Interviewer: The target is a DUF4160 domain-containing protein from Rhodospirillales, and its sequence is: MRNTPQPIGLGPHLTGLPGVIWLRRGGSDEPVVIAVTPSMRPEPNRMTTLMLEPLVMQISGGLYQDEFTKVSSWIMANRDLIDLVWEGEIKTLEEASSRVRKAPAPGWR
The binder is a nanobody, and its starting sequence is: EVQLVESGGGLVQAGGSLRLSCAASGFTTGDKPMTWYRQAPGKEREWVAAINPNGDIKYADSVKGRFTISRDNSKNTVYLQMNSLKPEDTAVYYCNVYILVSGFYVKRYWGQGTQVTVSS

This is the structural model for those sequences.
């Protein structure tokens, strides 16, 4: 039986992305993943799941290439936050909000 | 039940070729990302190649141009064609799959592996 803590949903006002990024604590022997949905309601059939190791790649769902590029840039800017949530060091939206960085604008690179 | 069975490994001279197969059961390979990893003695397991459901393919830098991943959906099998083999390619090769379990949650499954030995 799989019981896991409630995922943390980071809305567009926090991330600078058009959808919601979901972060969660990892279980044993799981690859690090995040999810992207169009809204705060986690709808499984409208979810894109991205694996972060060994490379950022979509393992389900269907972000268009430009969307994938924006999410990938956000991941790179926030990898520390994602890992802290995964490891259980950050457990609440309030904690995550204090660390989250908005997606880089084009040209900030 | 998800199962992955690798085959096609063996002993081969440097410069030679081998084709590995990963026969899958319990899921449809065309619907899941499929990945090859390898592990040399005393080393950590390293990623080699991946193929996504939409057909996107990626390779580790160390194998680009020499290895080709492919999928045959009619046989529910993923392949790794390995050309221009080098002694440093010697490893146990593993196929794996990542299966979405419950929305946000993914489980990884491994095969038992197939040994590839490249002699100089």
């Amino acid at each position: 039986m799989r019981n896991t803590p409630q995922p943390i949903g980071l809305g567009p006002h926090l991330t600078g992305l058009p959808g919601v990024i979901w972060l969660r604590r990892g279980g044993s022997d799981e690859p690090v993943v995040i999810a992207v949905t169009p809204s705060m309601r986690p709808e499984p059939n409208r979810m894109t799941t991205l694996m972060l190791e060994p490379l950022v790649m979509q393992i389900s769902g269907g972000l268009y290439q430009d969307e994938f590029t924006k999410v990938s840039s956000w991941i790179m800017a926030n990898r520390d936050l994602i890992d802290l949530v995964w490891e259980g060091e950050i457990k609440t939206l309030e904690e995550a909000s204090s660390r989250v960085r908005k997606a880089p604008a084009p040209g900030w690179r | 039940e998800v199962q992955l069975v690798e085959s096609g490994g063996g002993l081969v001279q440097a410069g030679g070729s081998l084709r590995l197969s990963c026969a899958a059961s319990g899921f449809t390979t065309g619907d899941k990302p499929m990945t090859w990893y390898r592990q040399a003695p005393g080393k950590e397991r390293e990623w080699v190649a991946a193929i996504n459901p939409n057909g996107d393919i990626k390779y580790a830098d160390s194998v680009k141009g020499r290895f080709t991943i492919s999928r045959d959906n009619s046989k529910n099998t993923v392949y790794l064609q390995m050309n221009s083999l080098k002694p440093e390619d010697t490893a146990v090769y593993y196929c794996n799959v990542y299966i979405l379990v419950s929305g946000f949650y993914v489980k990884r499954y491994w095969g038992q592996g197939t040994q590839v030995t490249v002699s100089s």
All structures here are models, and every verdict on binding comes from computed judgements of the interface, not from experiment. The first variant carries N52L, in CDR2. What does N52 do beforehand?

Designer: It only grazes the target's M57 and Q58. With L52, predicted binding is stronger, so this replacement is kept and the variant becomes the incumbent. L52 now rests firmly against M57. The likely reason is that a greasy side chain suits methionine better than a polar amide does.

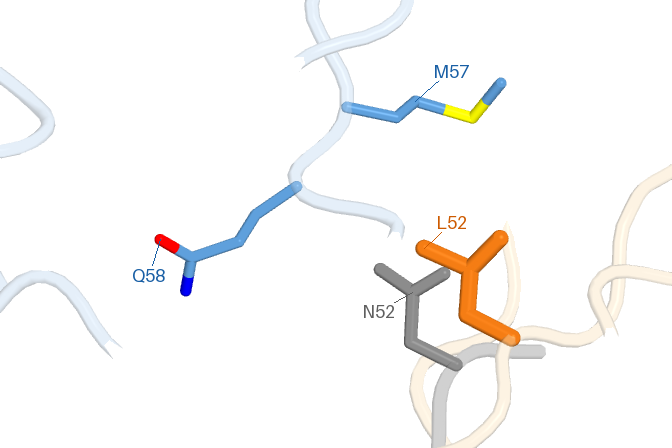
N52L in close-up, with the old side chain gray, the new one orange and the target's M57 and Q58 blue. Here and below, any dashes link polar atoms that lie close in one sampled model; a bond that most other predictions lack is treated as absent in the text.

Interviewer: Next is G103A, in CDR3. What is at stake there?

Designer: Little, on the face of it: G103 lightly touches the target's M47 and T49. Predicted binding is essentially unchanged, and the incumbent stays. A103 still brushes M47, while the binder's Y98 picks up P54. One extra methyl group probably changes too little to matter.

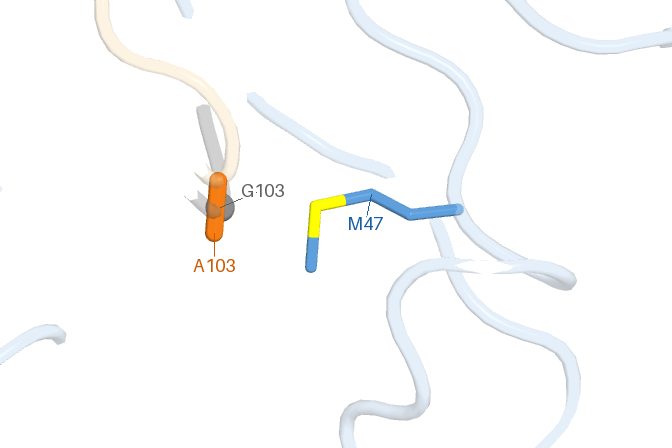
G103A in close-up, with the target's M47.

Interviewer: Now three replacements arrive together: G30S in CDR1, plus Y98R and F104L in CDR3.

Designer: G30 has no steady contact. Y98 lies against the target's P31 and M51. F104 is the most buried of the three, in a pocket formed by P7, W22, R24, V33, I34, A35, M47 and T49, and its backbone also hydrogen-bonds to R24. The triple variant is expected to be a far weaker binder, so the incumbent stays. The model finds no placement it can trust, which leaves no new contacts to interpret and no way to say which replacement is responsible.

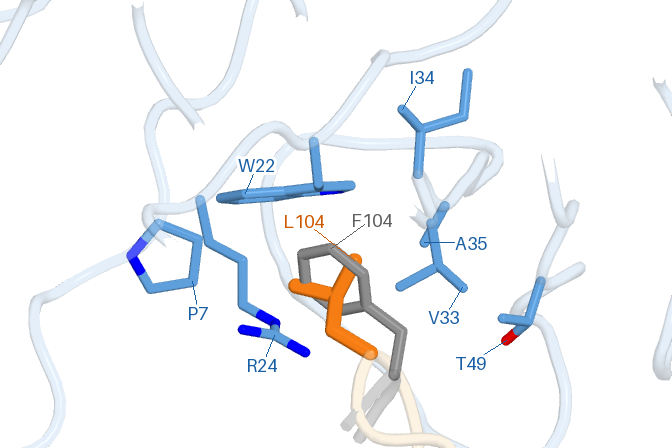
F104L in close-up, with the target's P7, W22, R24, V33, I34, A35 and T49.

Interviewer: F104L returns in another trio, with I57T in CDR2 and R108E in CDR3. What do the other two residues touch?

Designer: I57 touches nothing steadily, and R108 sits against the target's P31. Predicted binding comes out level with the incumbent, which is retained. L104 keeps P7, W22, R24, I34 and A35, along with the backbone hydrogen bond to R24. T57 remains idle, and E108 merely skims D29. Leucine is smaller than phenylalanine but still hydrophobic, which probably explains why the pocket accepts it.

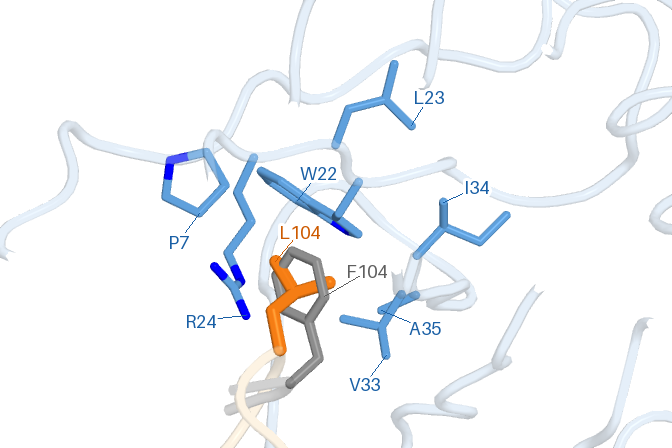
F104L in close-up, with the target's P7, W22, L23, R24, V33, I34 and A35.

Interviewer: What about P33F in CDR1 with L100F and F104H in CDR3?

Designer: In the incumbent, P33 contacts the target's I59, L100 contacts T49, and F104 fills its pocket. This variant is expected to be a much weaker binder, and none of its replacements is carried forward. F33 reaches M51 and M57, and F100 spans T49, I59 and S60, yet H104 just grazes R24. Losing the pocket contacts probably hurts, since histidine is more polar than phenylalanine, but the three effects can't be separated.

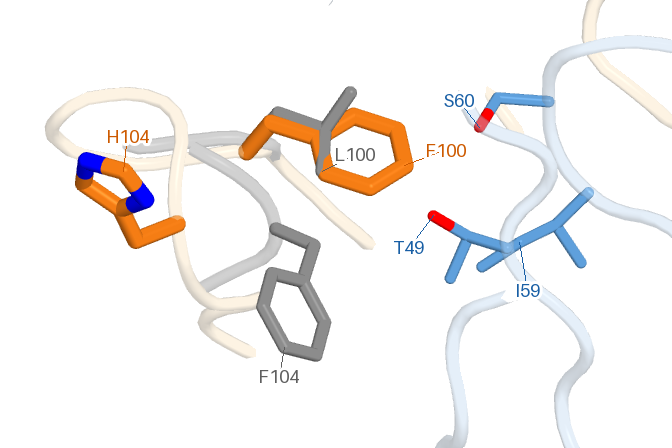
F104H and L100F, with the old binder laid onto the new pose and the target's T49, I59 and S60.

Interviewer: Y98R now comes alone. Does that help to read the earlier trio?

Designer: It does. Y98 touches the target's P31 and M51, and with arginine there predicted binding is far weaker, so the incumbent stands. Y98R could therefore account for much of that earlier loss. R98 still touches P31 and M51, the binder's A50 gains M57, and F104 loses V33. Those shifts don't explain so large a drop. One possibility is charge: the binder's R108 also sits at P31, so a second positive group may be unwelcome.

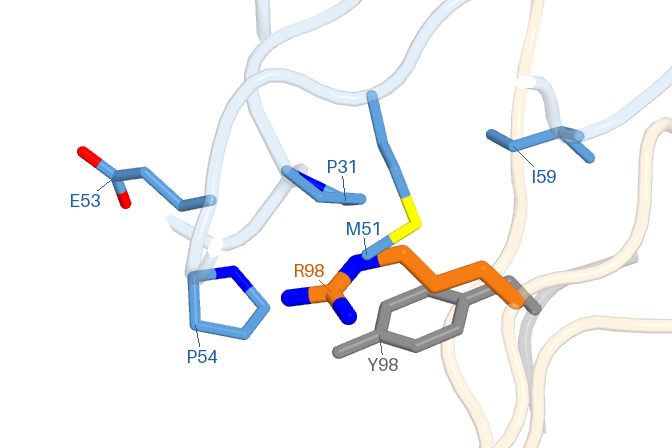
Y98R in close-up, with the target's P31, M51, E53, P54 and I59.

Interviewer: And F104E, also on its own?

Designer: F104 still occupies the pocket lined by the target's W22, I34 and A35, among others. Predicted binding is weaker, though the fall is less severe than the last one, and the incumbent remains. E104 has only slight contact with R2 and R24, the backbone hydrogen bond to R24 is gone, and the binder's Y105 loses R24 too. A negative charge is probably a poor substitute for an aromatic ring in a largely hydrophobic pocket.

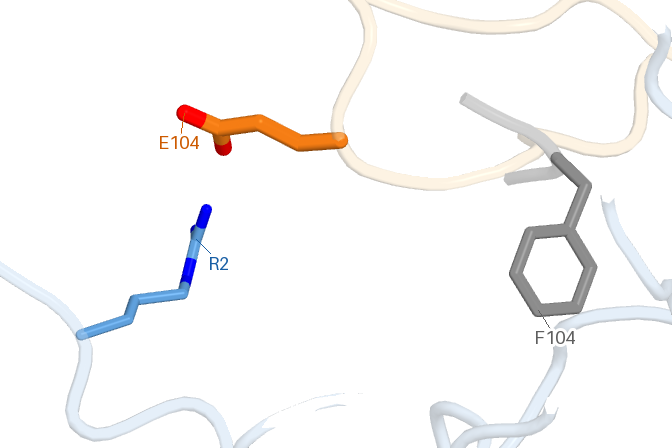
F104E, with the old binder laid onto the new pose and the target's R2.

Interviewer: Y105F removes just a hydroxyl from CDR3. What does Y105 contact?

Designer: The target's R24. Predicted binding holds steady, and the incumbent is unchanged. F105 keeps the same contact, which suggests that the aromatic ring matters here more than the hydroxyl.

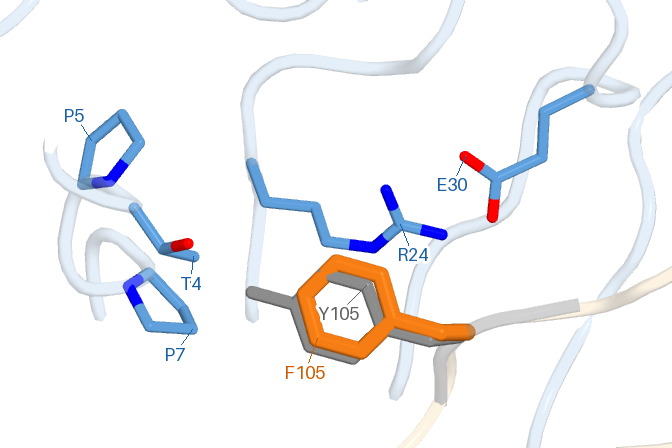
Y105F in close-up, with the target's T4, P5, P7, R24 and E30.

Interviewer: F104L and R108E come back, this time with P33V in CDR1.

Designer: Beforehand, P33 meets the target's I59, F104 fills the pocket, and R108 lies on P31. Predicted binding is stronger, and all three replacements enter the new incumbent. The binder's V33 touches M57 as well as I59. L104 holds P7, W22, I34 and A35 and keeps the backbone hydrogen bond to R24. E108 stays on P31, and the backbone of G103 now hydrogen-bonds to T49. The earlier trio with F104L and R108E only broke even, so P33V is a likely contributor, though that trio also had I57T.

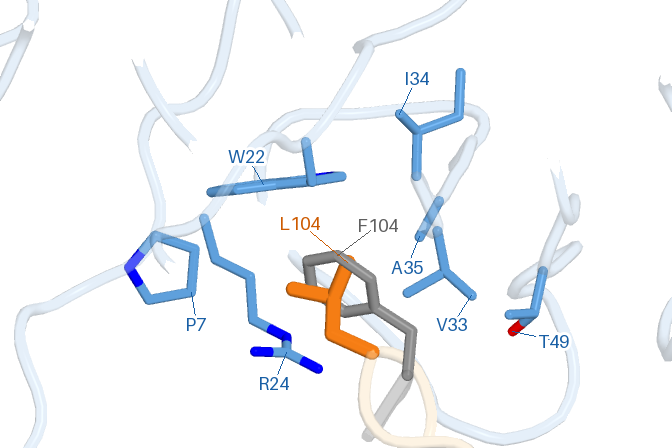
F104L in close-up, with the target's P7, W22, R24, V33, I34, A35 and T49.

Interviewer: Y98R is tried again on this new incumbent. Are the starting contacts the same?

Designer: Yes, Y98 is on the target's P31 and M51. This time predicted binding is about the same, so the incumbent keeps its tyrosine. R98 holds both contacts and its side chain hydrogen-bonds to the backbone of E53, while the binder's V33 adds M51. The nearby residue 108 is now a glutamate, which may offset the arginine's charge, but positions 33 and 104 have changed as well.

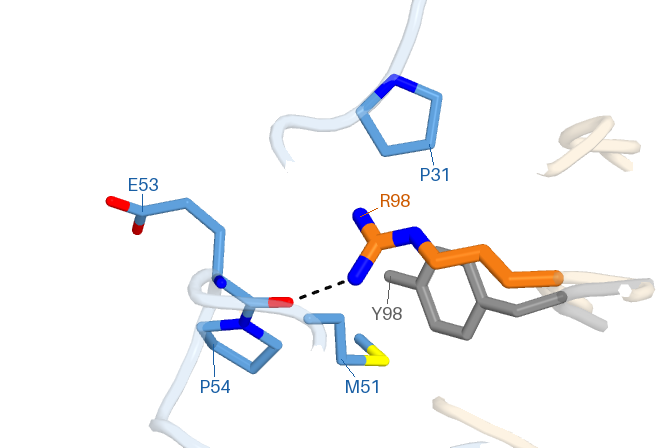
Y98R in close-up, with the target's P31, M51, E53 and P54.

Interviewer: G103A also gets a second hearing.

Designer: G103 now has its backbone hydrogen bond to the target's T49. Once more there is no real change in predicted binding, and the incumbent stays. A103 keeps that bond and leans on M47, so the small methyl group again appears to be tolerated without bringing a benefit.

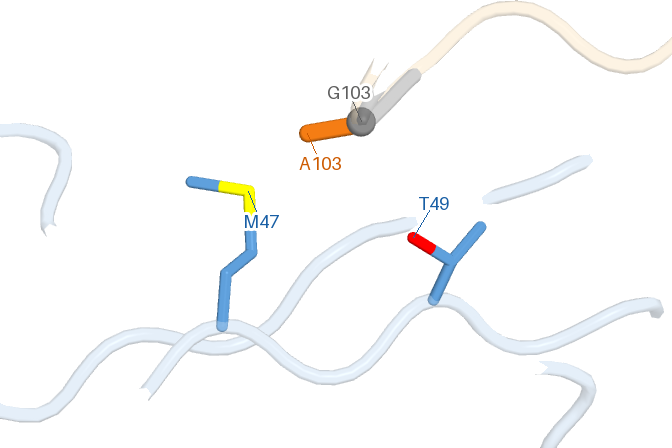
G103A in close-up, with the target's M47 and T49.

Interviewer: M34F, in CDR1?

Designer: M34 has no steady contact with the target. The variant is predicted to bind as well as the incumbent, no better, and isn't adopted. F34 makes no contact either, though the binder's V106 loses I59. A position this far from the target probably has little direct influence.

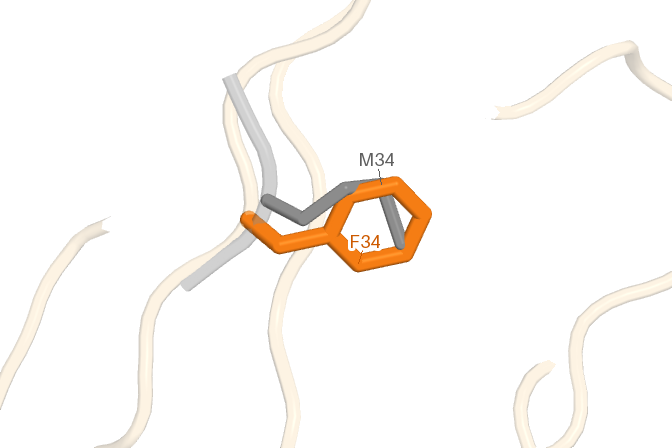
M34F in close-up, with no target residue near enough to be drawn.

Interviewer: L52I swaps one greasy residue in CDR2 for another.

Designer: In the current model, L52 only lightly touches the target's M57. Predicted binding doesn't move, and L52 is kept. I52 sits more fully against M57, but the two side chains are alike in size and character, so a near tie is unsurprising.

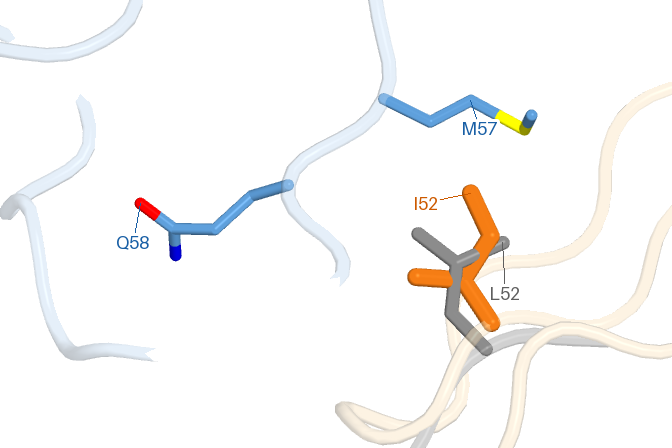
L52I in close-up, with the target's M57 and Q58.

Interviewer: Then L100Y, in CDR3.

Designer: L100 contacts only the target's T49. The tyrosine variant is expected to be a stronger binder and becomes the incumbent. Y100 covers T49, I59 and S60, while Y98 gains P54 and L104 gains the target's V33. The larger side chain probably helps by reaching more of the surface.

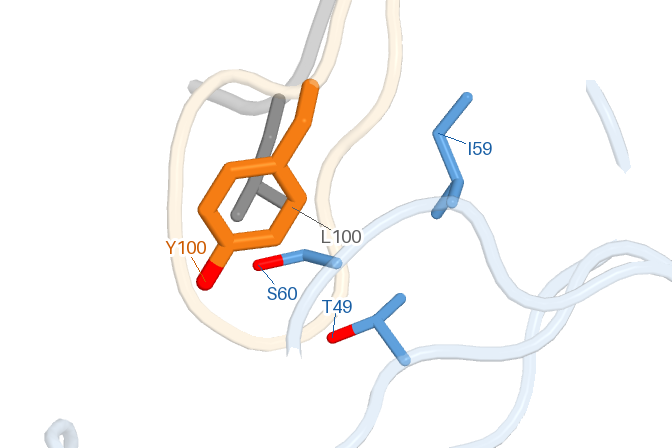
L100Y in close-up, with the target's T49, I59 and S60.

Interviewer: Y100F, G103D and L104F are combined next.

Designer: Y100 touches the target's T49, I59 and S60, G103 gives its backbone hydrogen bond to T49, and L104 fills the pocket. Predicted binding is far weaker, and the incumbent stays. F100 keeps only T49, and D103 just brushes M47 without the hydrogen bond. F104 regains M47 and T49 but gives up I34. Elsewhere, the binder's V33 loses M57, Y98 loses P54 and E108 loses P31. The lost contacts fit the result, but no single replacement can be blamed.

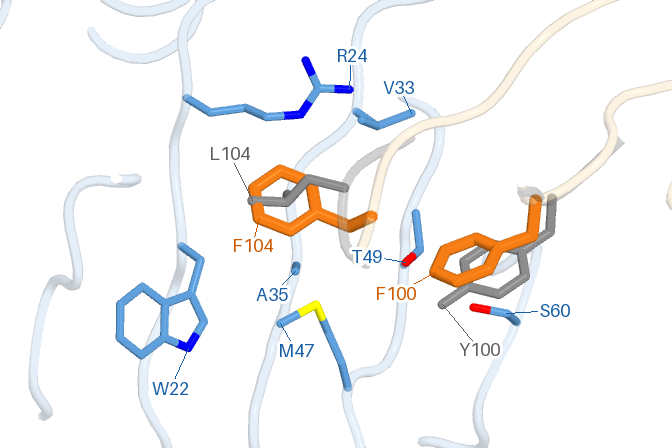
L104F and Y100F in close-up, with the target's W22, R24, V33, A35, M47, T49 and S60.

Interviewer: And Y105W?

Designer: Y105 rests on the target's R24. With tryptophan, predicted binding is far weaker, so Y105 stays. W105 keeps R24 and even adds T4, so the contacts don't explain the loss. Tryptophan's extra bulk may be the problem, given that phenylalanine was tolerated here earlier.

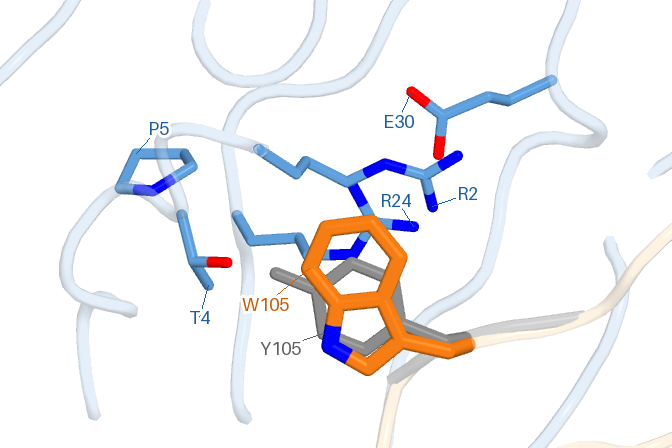
Y105W in close-up, with the target's R2, T4, P5, R24 and E30.

Interviewer: Which design stands as the overall best?

Designer: The one with L100Y, which also carries N52L, P33V, F104L and R108E. It is predicted to bind far more strongly than the starting design. Its sequence is: EVQLVESGGGLVQAGGSLRLSCAASGFTTGDKVMTWYRQAPGKEREWVAAILPNGDIKYADSVKGRFTISRDNSKNTVYLQMNSLKPEDTAVYYCNVYIYVSGLYVKEYWGQGTQVTVSS

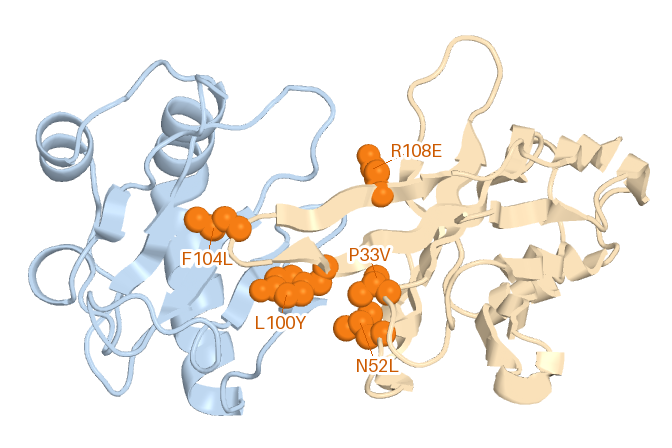
The whole complex, with the target pale blue, the binder pale orange and the side chains that differ from the start as orange spheres.

Interviewer: So what does this target want from a binder?

Designer: The predictions favor a hydrophobic side chain at binder position 104, for the pocket around the target's P7, W22, I34 and A35. Leucine and phenylalanine both serve in some backgrounds, glutamate is worse, and histidine appears only in a failed trio. At 100, tyrosine is favored over leucine, spanning T49, I59 and S60.

Leucine or isoleucine suits 52, against M57. Valine at 33 looks favorable beside M57 and I59, but it arrived with other changes, as did glutamate at 108.

Tyrosine is the safer choice at 98, near P31 and M51, because arginine's effect depends on the background. At 105, beside R24, tyrosine or phenylalanine is favored and tryptophan is best avoided. Position 103 accepts glycine or alanine; aspartate there is untested alone. W47, K58 and V106 also contact the target, but they were never varied, so their preferences remain open.